Editing a nanobody against an adenine-specific DNA methylase domain protein

The target is a DNA methylase adenine-specific domain-containing protein from Enterobacterales.

Target sequence: MNDIQKLSKLITEIKNPSSPSNATNLIKGIELFTGFCLYLVCDGLAKKDFLFKITSEIFDGNIIKNMSKNEVVKYTKAAEAAFLYMDIIKQEEAFTDVLSELFEDLYLTGKNGDGLGQFLTPMDISSLTASLQATSGQSGTFYEECCGAGSMTLARLRERCRREGHYLEQAVQMNDIDPLMVKMAIVQIMAPVAFKDVDIKSVKIFNGNALLNNLKKSFSYTSYHNKKQKV

Starting nanobody, numbered sequentially rather than by an antibody scheme: QVQLVESGGGLVQAGGSLRLSCAASGFTGNVWRMEWYRQAPGKEREGVAIIWNFGHGTRYADSVKGRFTISRDNAKNTVYLQMNSLKPEDTAVYYCNVLGLSSDGYFREYWGQGTQVTVSA

All structures and binding outcomes here are computed predictions, not measurements.

Q: The binder's N30 grazes target G61 and K65, its L99 rests against target D43, and its Y106 lies on target L51 and K53. What does N30M+L99M+Y106N do?

A: It ranks lower than the starting design, which remains the current lead. The variant cannot be placed reliably on the target. Losing the tyrosine ring may cost a useful surface, but no edit can be blamed alone.

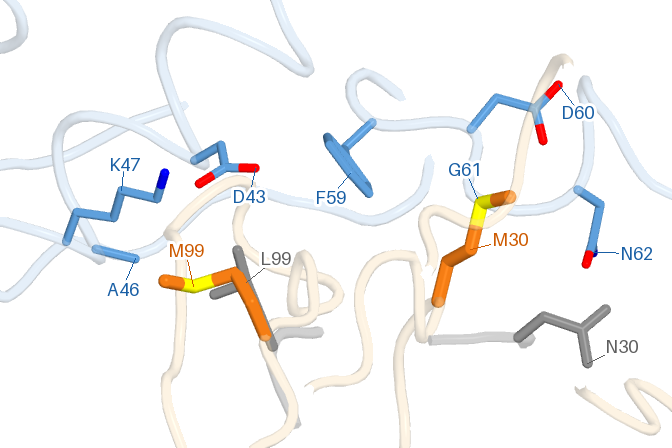
L99M and N30M, laid onto the earlier pose near target D43 and G61, with old side chains gray, new ones orange and target residues blue. Throughout, dashed lines are the polar contacts of just the one model drawn; the text follows the consensus of the predictions, so the two can differ.

Q: The binder's I50 has no consistent contact, F54 touches target F36 and I64, and L99 meets target D43. How does I50F+F54L+L99R fare?

A: It is predicted to strengthen binding greatly and becomes the current lead. In CDR2, F50 still has no consistent partner, and L54 keeps target I64. In CDR3, R99 forms a salt bridge with target D43, which binder R33 gives up, and reaches target A46 and K47. Binder F107 adds target Y39 and A46. A long, positive side chain plausibly suits the acidic D43 despite the nearby lysine, though this round cannot divide the credit.

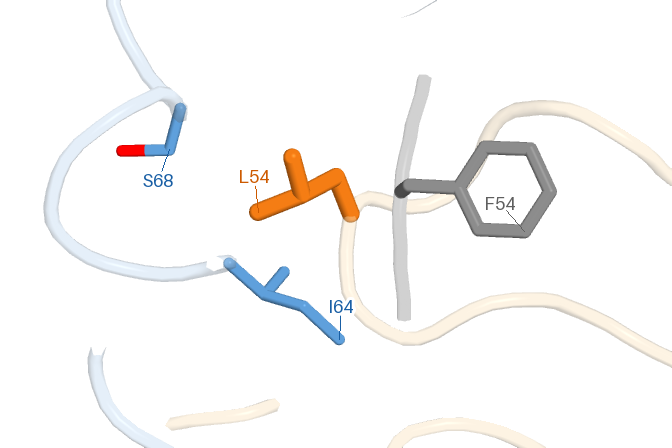
F54L near target I64 and S68, with the old binder laid onto the new pose.

Q: The binder's E109, in CDR3, only brushes target A46. What follows from E109N?

A: The design ranks higher, and the edit is carried forward. N109 lightly touches target A46, K47 and D49, while binder R33 now sits near the like-charged target K47. Removing a negative charge near D49 may ease repulsion, although such faint contacts leave the reason uncertain.

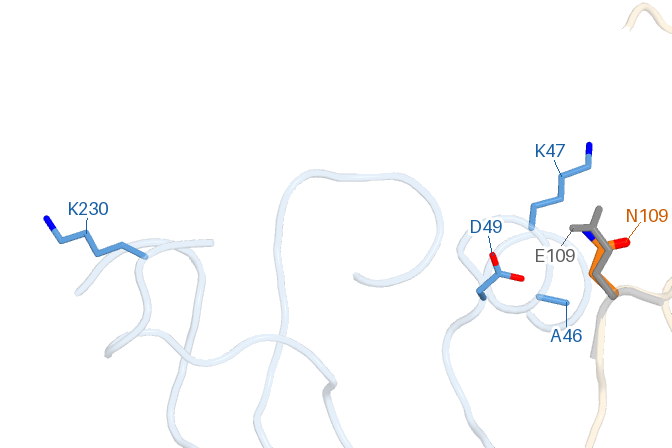
E109N beside target A46, K47 and D49.

Q: Binder N30 now leans on target I63, R99 pairs with target D43, and N109 skims target A46, K47 and D49. What about N30R+R99L+N109S?

A: It ranks far worse, so the current lead stays. No dependable pose emerges. Leucine cannot form the salt bridge, which is a plausible cause, but the other edits may contribute.

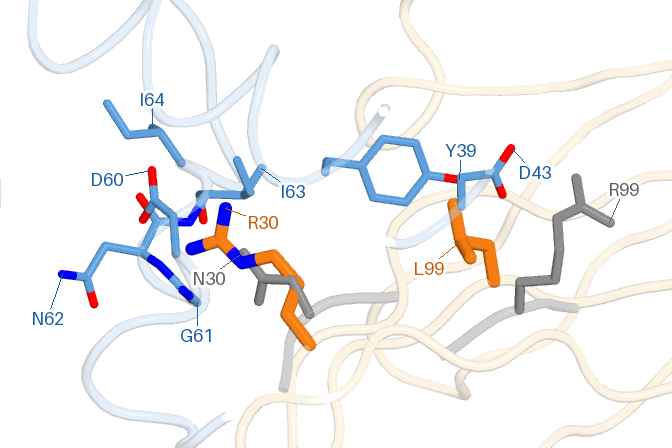
N30R and R99L, laid onto the earlier pose near target I63 and D43.

Q: The binder's G55, in CDR2, makes no lasting contact with the target. What happens with G55P?

A: The variant is a better predicted binder and takes over as the current lead. P55 meets V72 on a target helix. Elsewhere, binder N30, W32 and W52 gain target I64, Y75 and L40, respectively, while W32 leaves target F59. Proline offers a nonpolar ring and restricts the backbone, so it may both fill space and steady the loop.

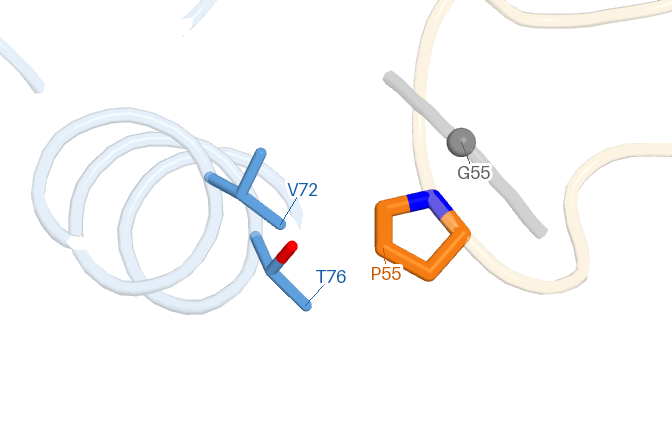
G55P near target V72 and T76, with the old binder laid onto the new pose.

Q: The binder's G105, in CDR3, makes a backbone-to-backbone hydrogen bond with I54 on a target strand. How does G105I compare?

A: It is predicted to weaken binding greatly and is dropped. The hydrogen bond survives and I105 touches target K53, but CDR1 rearranges: N30 loses its hydrogen bond to target D60 and its packing against I64, and W32 leaves target Y75. A branched side chain so near the strand may nudge the whole binder out of position.

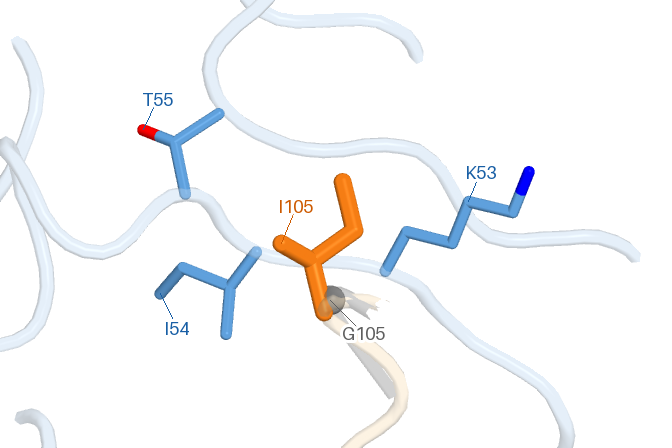
G105I beside target K53, I54 and T55.

Q: The binder's R108, in CDR3, makes only glancing contact with target A46 and L51. What does reversing its charge with R108E do?

A: The design ranks lower, and arginine stays. E108 grazes only target A46. Binder L54 and P55 gain target I64 and M67, while the CDR1 contacts with target D60, I64 and Y75 are lost as before. An acid may be unwelcome near target D49, but the contacts do not establish this.

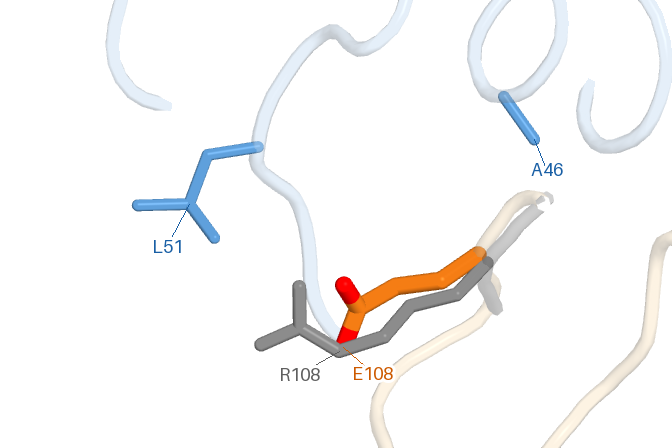
R108E near target A46 and L51.

Q: Binder N30 hydrogen-bonds to target D60 and the backbone of N62 and I64. Binder L54 now lies against target F36 and Y75, and R99 bridges to target D43. Where does N30W+L54T+R99N land?

A: It ranks far below the current lead and is discarded. W30 touches target I63 and bonds to D60 through its backbone, T54 meets target M67, and N99 hydrogen-bonds to target D43. Giving up the small polar side chain at 30, the nonpolar leucine or the charge pair could each be costly.

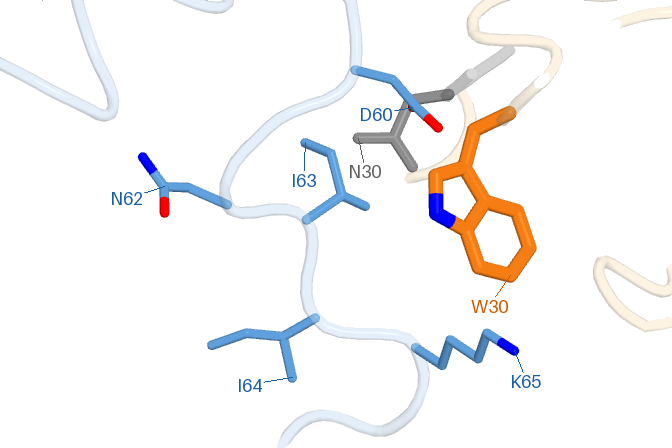
N30W beside target D60, N62, I63 and I64.

Q: The binder's F107, in CDR3, nestles among target Y39, C42, D43, A46, F52 and F59. What is the effect of F107M?

A: This is a much poorer predicted binder, so phenylalanine is kept. M107 loses target Y39 and A46 while holding the rest, and CDR1 shifts again. A broad, rigid ring probably fills this space between helix and strand better than a flexible chain does.

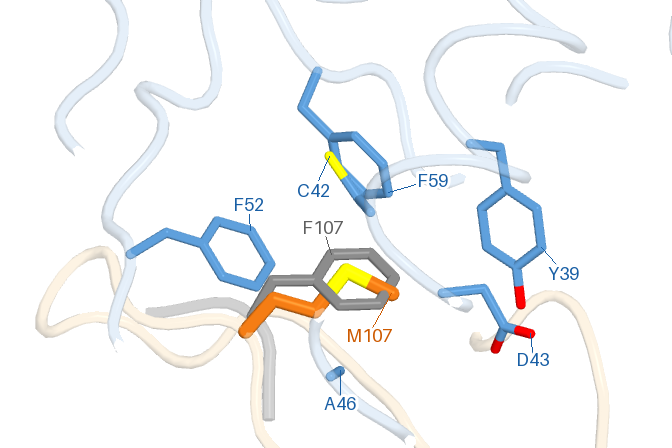
F107M among target Y39, C42, D43, A46, F52 and F59.

Q: Binder R108 sits just within reach of target A46 and L51. What does the neutral replacement R108N bring?

A: It ranks worse and is set aside. N108 keeps both faint contacts, yet CDR1 again loses interactions with target D60, I64 and Y75. Since acidic and neutral replacements both fall short, arginine's charge or length may matter in a way the local contacts do not reveal.

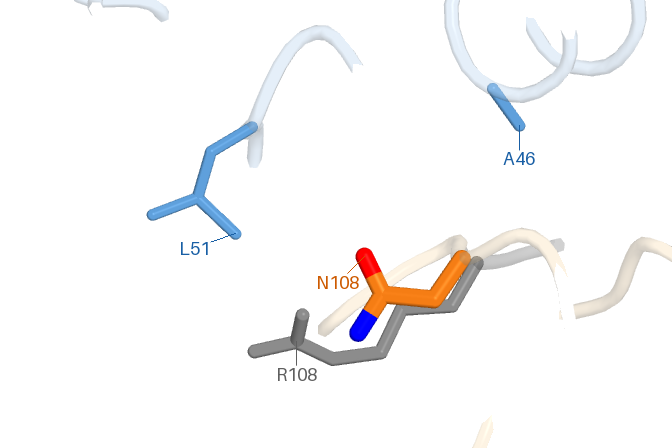
R108N near target A46 and L51.

Q: Binder L101 contacts target I54, S56 and F59, F107 occupies its pocket, and R108 brushes target A46 and L51. How does L101I+F107V+R108D turn out?

A: Predicted binding weakens sharply, and the current lead stands. The binder shifts on the target. I101 retains only target F59, V107 touches only target F52, adding a backbone hydrogen bond there, and D108 lies near the like-charged target D49. Lost nonpolar contact and repulsion may both contribute.

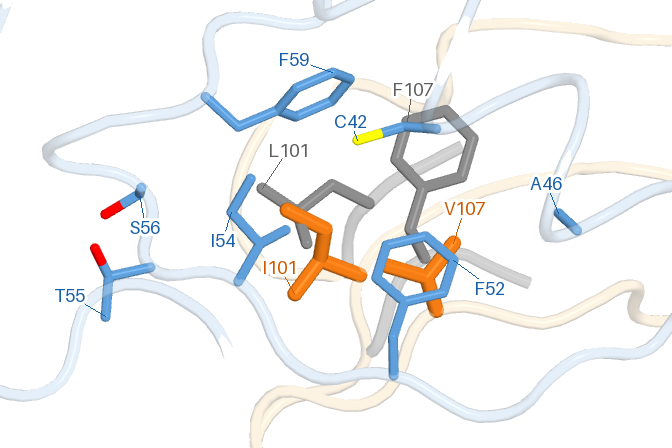
F107V and L101I near target F52, I54, S56 and F59.

Q: Binder R99 runs along target D43, A46 and K47, with a salt bridge to D43. What does R99L do by itself?

A: It ranks far lower, so arginine remains. L99 touches only target D43. Binder R33 resumes its salt bridge with that aspartate, apparently without making up the loss. This isolates position 99 and suggests that arginine's charge and reach supplied much of the gain in the second round.

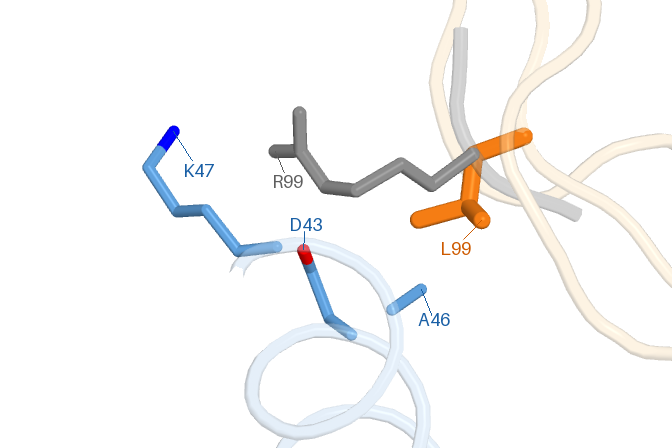
R99L beside target D43, A46 and K47.

Q: Binder G105 pairs its backbone with target I54. What happens when G105A adds a methyl group?

A: The variant is a poorer predicted binder and is not kept. The backbone bond persists, but the same CDR1 contacts slip. Alanine costs less than isoleucine did, which fits a position with little room or a backbone shape that favors glycine.

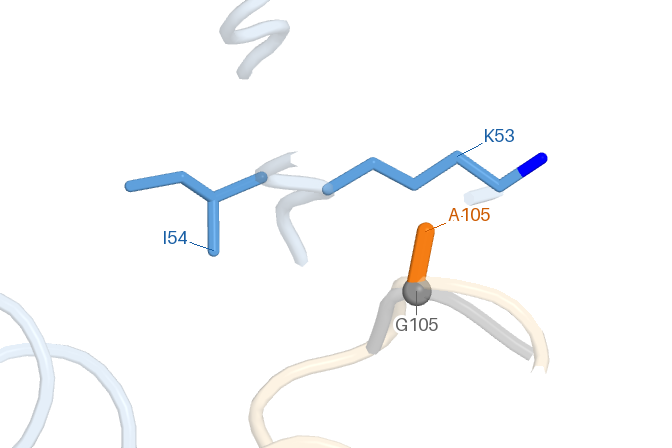
G105A beside target K53 and I54.

Q: Binder T28, in CDR1, grazes target I63, L54 rests on target F36 and Y75, and N109 skims target A46, K47 and D49. What comes of T28S+L54H+N109R?

A: It ranks much worse, leaving the current lead in place. S28 brushes target S56 and G61, H54 moves to target A79, and R109 lies against target K47 and hydrogen-bonds to its backbone. The more polar histidine may suit the aromatic patch poorly, but these edits are not tested separately.

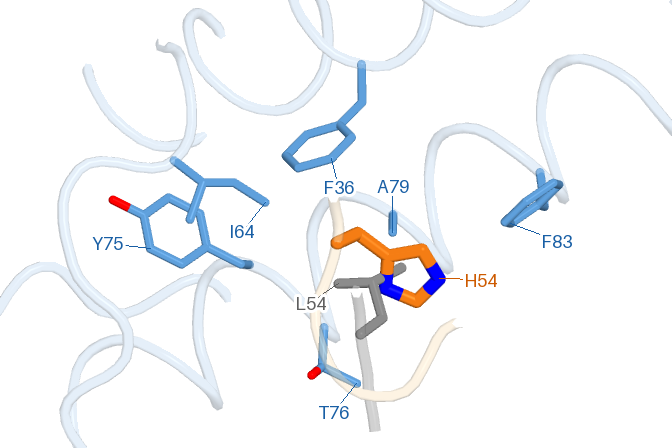
L54H near target F36, Y75 and A79.

The best design overall carries I50F+F54L+G55P+L99R+E109N. It ranks far higher than the start, and its interface is predicted with confidence.

Final sequence: QVQLVESGGGLVQAGGSLRLSCAASGFTGNVWRMEWYRQAPGKEREGVAFIWNLPHGTRYADSVKGRFTISRDNAKNTVYLQMNSLKPEDTAVYYCNVRGLSSDGYFRNYWGQGTQVTVSA

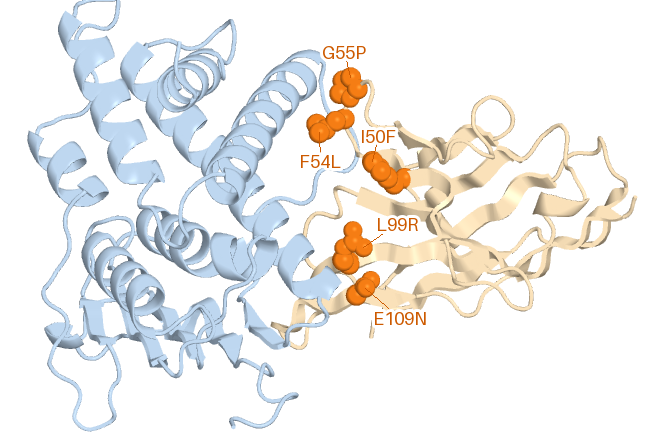
The final complex, with the target pale blue, the binder pale orange and side chains that differ from the start as orange spheres.

The predictions favor a binder anchored by CDR3, with arginine at 99 to pair with target D43, phenylalanine at 107 to fill the neighboring pocket, and glycine at 105 against the target strand at I54. Binder L101 and Y106 add nonpolar contact along that strand. Arginine is preferred at 108 and asparagine over glutamate at 109, though both hardly reach the target.

In CDR2, the predictions favor proline at 55, beside W52 and L54 on the target's nonpolar helical surface. In CDR1, the best design has N30 hydrogen-bonded to the target loop around D60 and W32 reaching target Y75, contacts that lower-ranked variants repeatedly lose. The changes to avoid are added bulk at 105, a smaller side chain at 107 and removal of the arginine at 99 or 108.